The target was peptide deformylase from Borreliella burgdorferi.

Target sequence: MEMVFYPNDLLRVKTKQIENIDDKIRDYAKKMIELMDISGGVGLAAPQVGLDLALFVVRENKMARPLVFINPSIIETSYEFSSYKEGCLSIPGVYYDLMRPKAVVINFHDENGKSFTIENSDFLARIIQHEMDHLNGVLFIDYYEEKLKNKLLKPYMRERGLKAK

Starting binder sequence: MDLIKVFNKIMKKLNQRQRKVFNIAFHALVFTGSFDDPLKVLEKRLNKRELKRLKKFLKQLFKEYKKEQKRKKKKKKKQ

Here is the predicted structure of the unmutated complex.
Amino acid sequence: MEMVFYPNDLLRVKTKQIENIDDKIRDYAKKMIELMDISGGVGLAAPQVGLDLALFVVRENKMARPLVFINPSIIETSYEFSSYKEGCLSIPGVYYDLMRPKAVVINFHDENGKSFTIENSDFLARIIQHEMDHLNGVLFIDYYEEKLKNKLLKPYMRERGLKAK
Amino acid sequence: MDLIKVFNKIMKKLNQRQRKVFNIAFHALVFTGSFDDPLKVLEKRLNKRELKRLKKFLKQLFKEYKKEQKRKKKKKKKQ
């Protein structure tokens, strides 16, 4: 299982709902958690490993249990926004501040097929929203207008021998 | 009052679509330090009525941005 890097079009897929949460899906989640941890990330979505599945994994900090989100849906967001410096394992070395809702309510299934509705805030809510966007083919850099986006990406694109844009 | 608090007060007054547009404009403001770049973000994405209203909010935000930059400049000189 290998990381997919920007600007690869696999990062732009709209994912499919998982109809059967079976051992194959659990194996994907396990391998994604392993890749996330080795890469030093706090979240990883299935498109980032070339899978068009509505699946992402989160580990908020080194002491937290990993969480598996299957067929997730954000049903509510707070009016209050907060700022976090975001990065993406698929765009290494690119970081910038991003305003998002401070809290969300999310519906999802875990790797055992159990359904949950949880309210979360602050950093966990930040990670969840970032990963949820991946399932819709949205990257955190999409929240910046073209001038800022191009400036943030310029050294990344140059280092990879890619055309800035 | 700080820039984030002013931003949040404005966001409470906007619908979901307007929040997305204003958020992009906010980041353009912070990145460039100018009024023109975030104004262009609003102009490209809003109708005339929305633009008139959100331009007023942008002026409010820019005023607070300039105050914050002035405070940061004074703090560095005291070091």
């Amino acid at each position: 299982m290998e990381m997919v890097f920007y600007p690869n079009d696999l990062l732009r897929v709209k994912t499919k709902q998982i109809e059967n949460i079976d051992d194959k899906i659990r194996d994907y989640a396990k391998k994604m958690i392993e890749l996330m941890d080795i890469s030093g990330g706090v979240g990883l979505a299935a498109p980032q490993v070339g899978l068009d599945l509505a699946l992402f994994v989160v580990r908020e900090n080194k002491m937290a249990r990993p969480l598996v989100f299957i067929n997730p849906s954000i049903i509510e967001t707070s009016y209050e926004f907060s700022s976090y410096k975001e990065g993406c394992l698929s765009i290494p070395g690119v970081y910038y501040d991003l305003m998002r809702p401070k809290a969300v309510v999310i519906n999802f299934h875990d790797e055992n097929g159990k359904s949950f509705t949880i309210e979360n805030s602050d950093f966990l809510a930040r990670i969840i929203q970032h990963e949820m966007d991946h399932l819709n083919g949205v990257l955190f850099i999409d929240y910046y207008e073209e001038k800022l986006k191009n400036k943030l990406l310029k050294p990344y694109m140059r280092e990879r021998g890619l055309k800035a844009k | 009052m700080d820039l984030i608090k002013v931003f949040n007060k404005i966001m409470k007054k906007l619908n979901q679509r307007q929040r997305k547009v204003f958020n992009i404009a906010f980041h353009a403001l912070v990145f460039t330090g100018s009024f023109d770049d975030p104004l262009k973000v609003l102009e490209k994405r809003l109708n005339k009525r929305e633009l008139k209203r959100l331009k007023k909010f942008l002026k409010q935000l820019f005023k607070e941005y300039k105050k914050e930059q002035k405070r940061k400049k004074k703090k560095k000189k005291k070091q």

All structures and binding effects described here were predicted by computation, and none was measured in an experiment.

## Mutant 1: position 31

The mutant with F to D at position 31, set against the starting design, was predicted to be a stronger binder. F31, in the binder's second helix, had rested against target L148 and K151. Aspartate kept the L148 contact and formed a salt bridge with K151, suggesting that a negative charge suited the nearby lysine better than an aromatic ring did. This mutant became the parent, the design on which further substitutions were made.

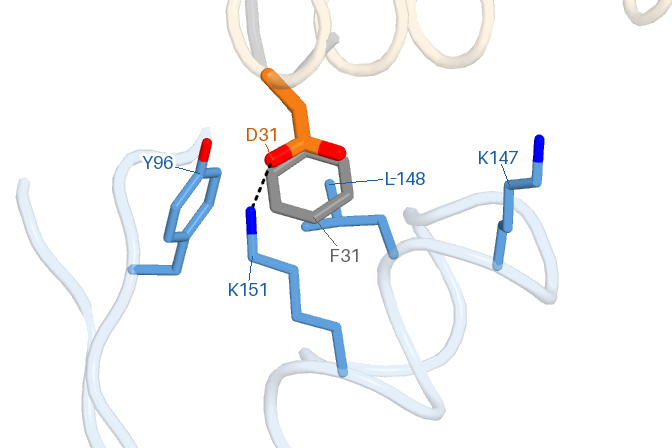
F to D at position 31, with the old side chain in gray, the new one in orange, and target Y96, K147, L148 and K151 in blue. Dashes in these pictures mark polar contacts in a single prediction; the text follows the consensus of the predictions, so the two can differ.

## Mutant 2: position 8

As far as predicted binding went, N to I at position 8 was highly detrimental. In the parent, this first-helix asparagine lay against target E80 and F81 and hydrogen-bonded to the F81 backbone. The mutant could not be placed reliably on the target. An isoleucine side chain cannot make that hydrogen bond, which may explain the loss. The parent was kept.

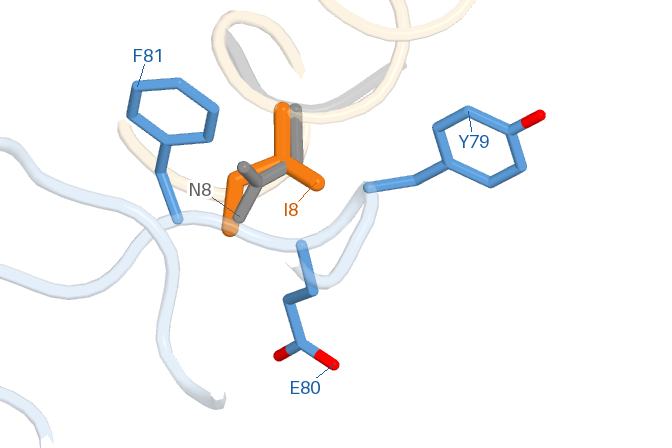
N to I at position 8, overlaid on the parent's pose, with target Y79, E80 and F81.

## Mutant 3: positions 7 and 27

As a variant of the parent, the mutant with F to K at position 7 and H to G at position 27 was modelled as a far weaker binder. Binder F7 had contacted target F81 and M99, while binder H27 had met target L98, M99 and Y144 and hydrogen-bonded to the M99 backbone. No dependable bound structure emerged. Lysine would bring charge to a hydrophobic patch and glycine would remove a side chain altogether, so either could have been responsible. Both were discarded.

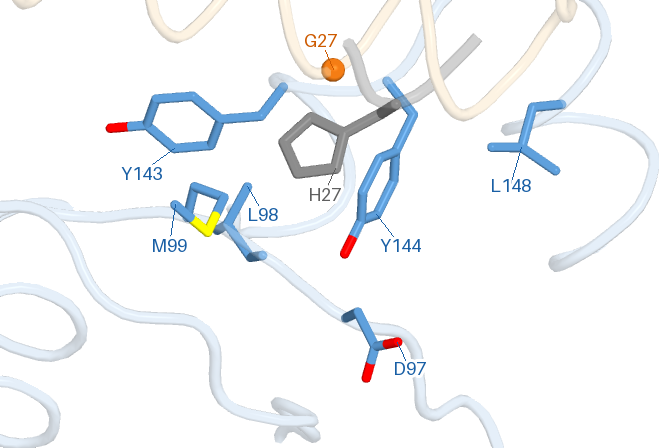
H to G at position 27, with target residues including L98, M99 and Y144.

## Mutant 4: positions 27 and 31

In terms of computed binding, H to F at position 27 with D to S at position 31 made the binder far inferior to the parent. Its position on the target was left uncertain. Phenylalanine retained a ring but could not supply histidine's hydrogen bond to target M99, and serine lacked the charge to pair with target K151. The two effects could not be separated, and the parent stood.

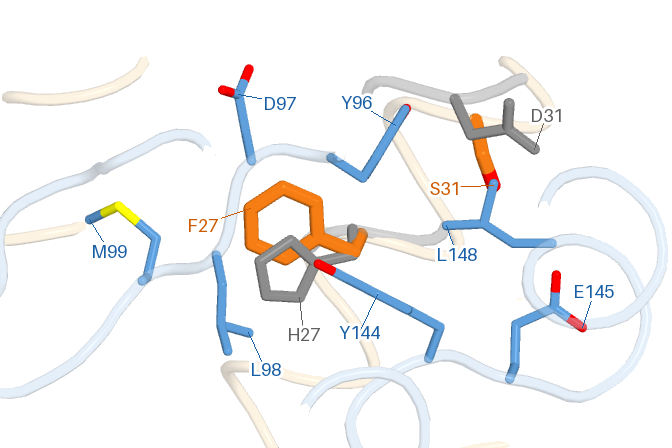
H to F at position 27 and D to S at position 31, with target residues including L98, M99, Y144 and L148.

## Mutant 5: positions 24 and 53

Together, I to M at position 24 and R to I at position 53 were predicted to benefit binding relative to the parent. In the second helix, I24 had touched only target E145, whereas the longer, more flexible methionine also reached target Y144. Position 53, in the fourth helix, made no lasting contact with the target before or after. The contacts pointed toward methionine, although this pair alone could not establish that. Both substitutions entered the new parent.

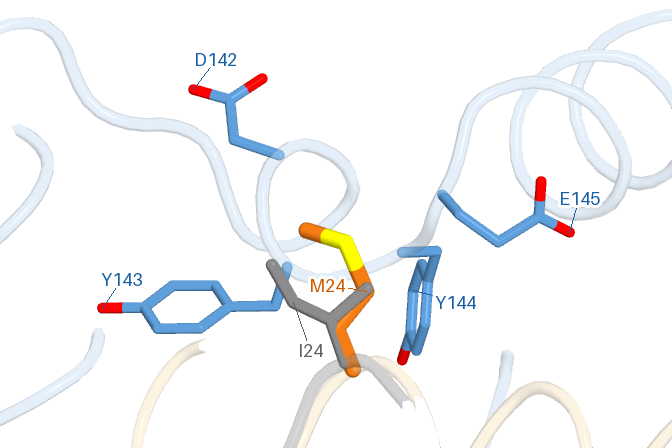
I to M at position 24, with target D142, Y143, Y144 and E145.

## Mutant 6: position 4

With I to S at position 4, the interface was expected to become much weaker. I4, in the first helix, had leaned on target M99, but serine made no persistent contact. The small polar side chain probably left part of that hydrophobic surface uncovered. Isoleucine was retained.

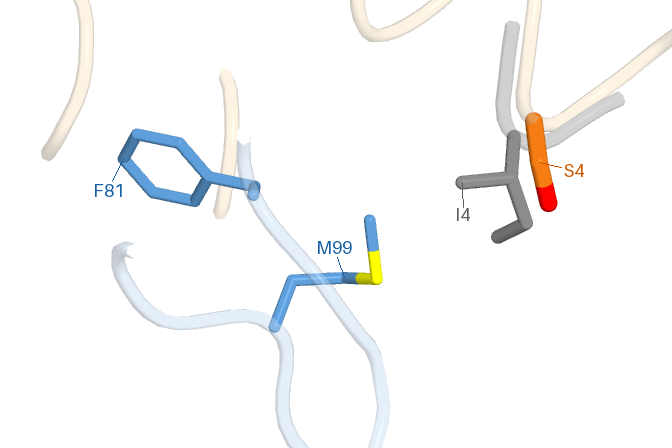
I to S at position 4, with target F81 and M99.

## Mutant 7: position 28

Set against the parent, the mutant with A to T at position 28 was a stronger binder in the prediction. Both side chains only grazed target E145 from the second helix, and elsewhere a salt bridge between binder D37 and target K147 disappeared. These contacts did not explain the gain. The mutant became the parent.

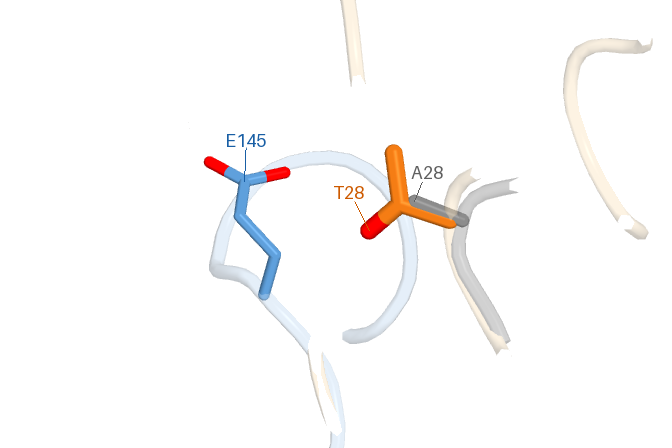
A to T at position 28, with target E145.

## Mutant 8: positions 26 and 37

As far as modelled binding went, F to Y at position 26 with D to E at position 37 was roughly neutral. Tyrosine sat against target M99 as phenylalanine had. In the third helix, E37 formed a salt bridge with target K147, but binder K40 also came near that lysine, so repulsion may have offset the attraction. Neither substitution was kept.

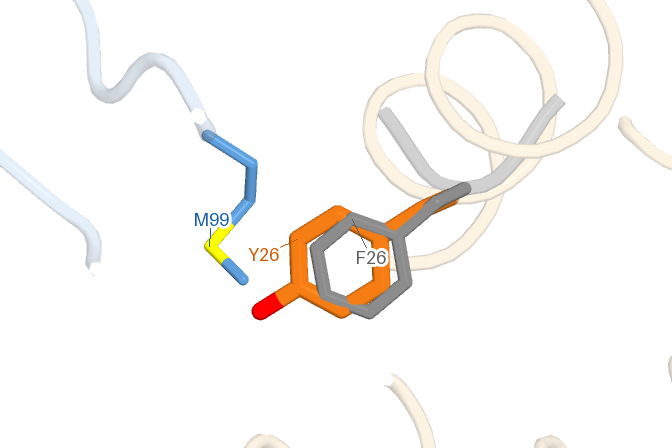
F to Y at position 26, with target M99.

## Mutant 9: position 20

As a variant of the parent, K to H at position 20 was predicted to bind about equally well. K20, in the second helix, had no stable partner on the target, and histidine merely brushed target Y143. So slight a contact presumably added little, and the parent was unchanged.

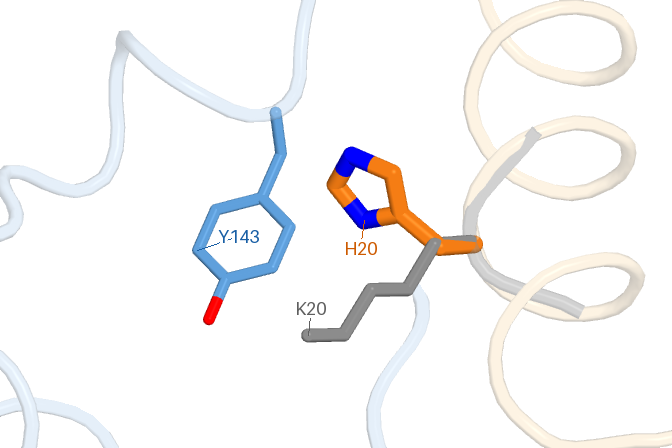
K to H at position 20, with target Y143.

## Mutant 10: position 24

In terms of predicted binding, M to I at position 24 made the binder inferior to the parent. Isoleucine still met target E145 but lost target Y144, and a new salt bridge from binder K44 to E145 did not make up the difference. Because binder I53 remained, this reversion isolated position 24 and supported the idea that methionine's reach mattered. M24 stayed.

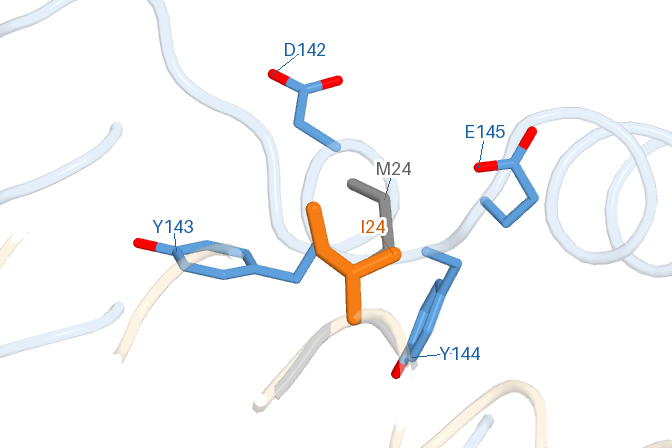
M to I at position 24, with target D142, Y143, Y144 and E145.

## Mutant 11: positions 20 and 37

Combining K to H at position 20 with D to E at position 37 was computed to be about neutral for binding relative to the parent. Binder H20 again skimmed target Y143, and binder E37 paired with target K147 while the binder's like-charged K40 lay close by. These contacts apparently offered no net advantage, and the parent was retained.

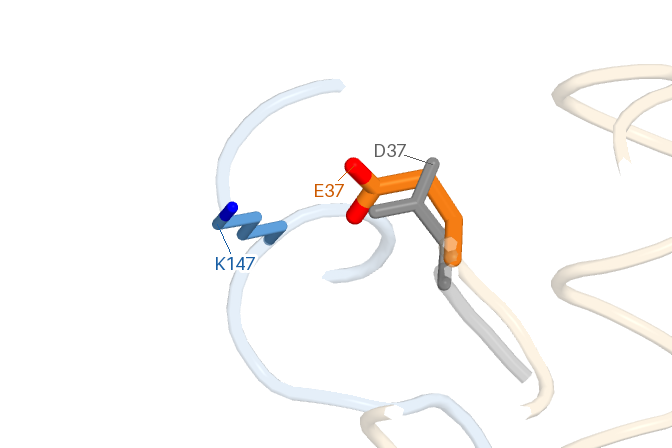
D to E at position 37, with target K147.

## Mutant 12: positions 8 and 24

With N to Q at position 8 and M to Y at position 24, the interface was predicted to become far weaker. No trustworthy arrangement of the complex was found. Glutamine's extra methylene may have moved the amide out of register with the target F81 backbone, or the rigid tyrosine may have fitted poorly beside target Y144 and E145. Neither was tested alone, and both were dropped.

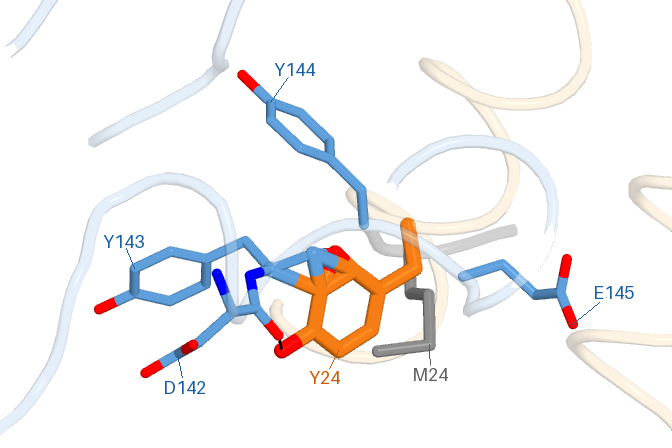
M to Y at position 24, with target D142, Y143, Y144 and E145.

## Mutant 13: position 73

The mutant with K to A at position 73, set against the parent, was modelled as an essentially equivalent binder. Neither residue engaged the target steadily from this fourth-helix site, consistent with the lack of effect. Lysine was kept.

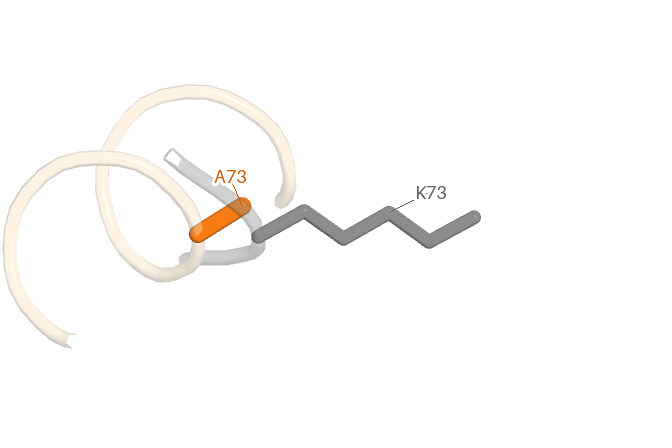
K to A at position 73, with no target residue near enough to be drawn.

## Mutant 14: position 37

For predicted binding, D to E at position 37 alone was about neutral. The longer glutamate made a salt bridge to target K147 that the parent's aspartate lacked. This time binder K40 did not draw near, so repulsion could not be the whole explanation for the earlier results. The bridge was probably worth little, as is common when charged groups must give up water to pair. D37 remained.

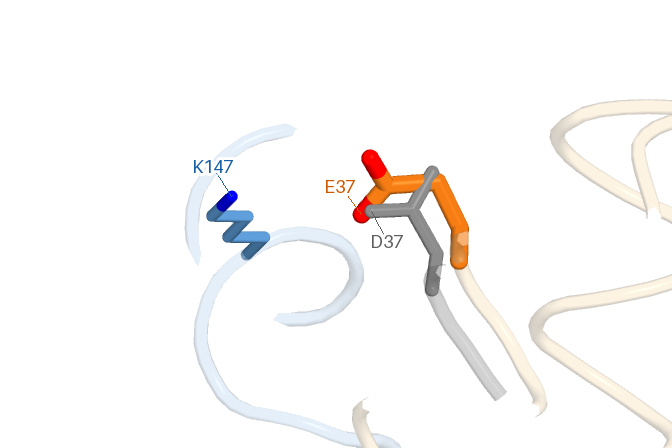
D to E at position 37, shown beside target K147.

## Mutant 15: positions 5 and 26

As a variant of the parent, the mutant with K to D at position 5 and F to Y at position 26 was predicted to be a far weaker binder. Binder K5 had made no sustained target contact, F26 had adjoined target M99, and the mutant had no well-defined placement. Since Y26 had been tolerated in mutant 8, suspicion fell on the charge reversal in the first helix, though it was not isolated and the contacts offered no explanation. Neither substitution was adopted.

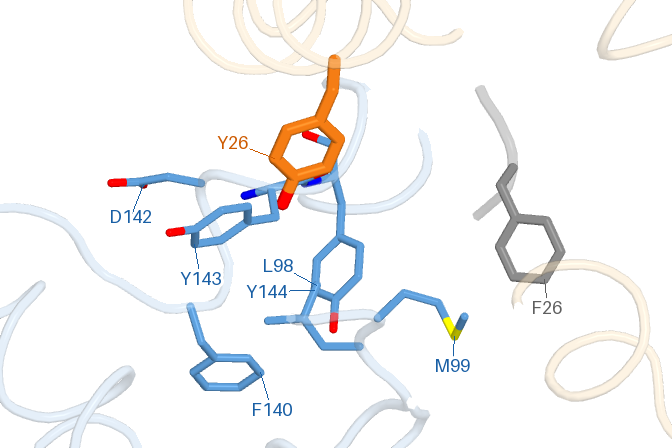
F to Y at position 26, overlaid on the parent's pose, with target residues including L98, M99, F140 and Y144.

## The final design and the target's preferences

The best design was mutant 7, carrying I to M at position 24, A to T at position 28, F to D at position 31 and R to I at position 53. It was predicted to bind far better than the starting design, and its interface was modelled with confidence.

Final binder sequence: MDLIKVFNKIMKKLNQRQRKVFNMAFHTLVDTGSFDDPLKVLEKRLNKRELKILKKFLKQLFKEYKKEQKRKKKKKKKQ

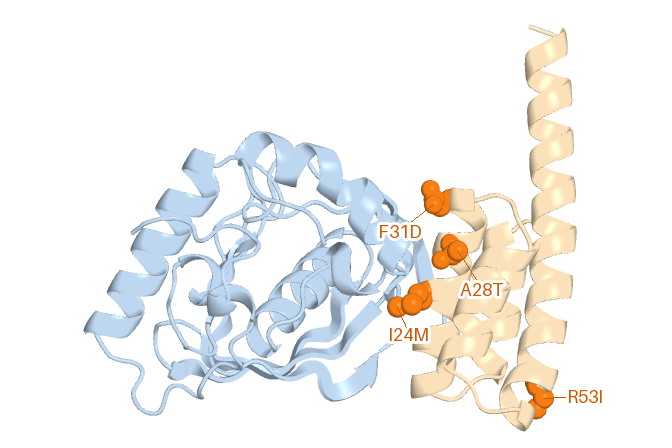
The final complex, with the target in pale blue, the binder in pale orange, and side chains that differ from the start as orange spheres.

The predictions favored hydrophobic cover over target F81 and M99, supplied by binder I4, F7, M11 and F26. Around this patch, binder N8 hydrogen-bonded to the target backbone at F81, and binder N23 and H27 did so at M99. They also favored a long, flexible methionine at position 24 against target Y144 and E145, the latter also contacted by binder V41, and an acidic residue at position 31 beside target K151. Threonine was preferred to alanine at position 28, for no evident reason.

The changes to avoid were a small polar residue at position 4 and isoleucine at position 8 or 24. Replacing binder F7 or H27, or reversing the charge at position 5, also appeared risky, although that evidence came only from double mutants. An added salt bridge to target K147 or a glancing contact with target Y143 brought no predicted gain.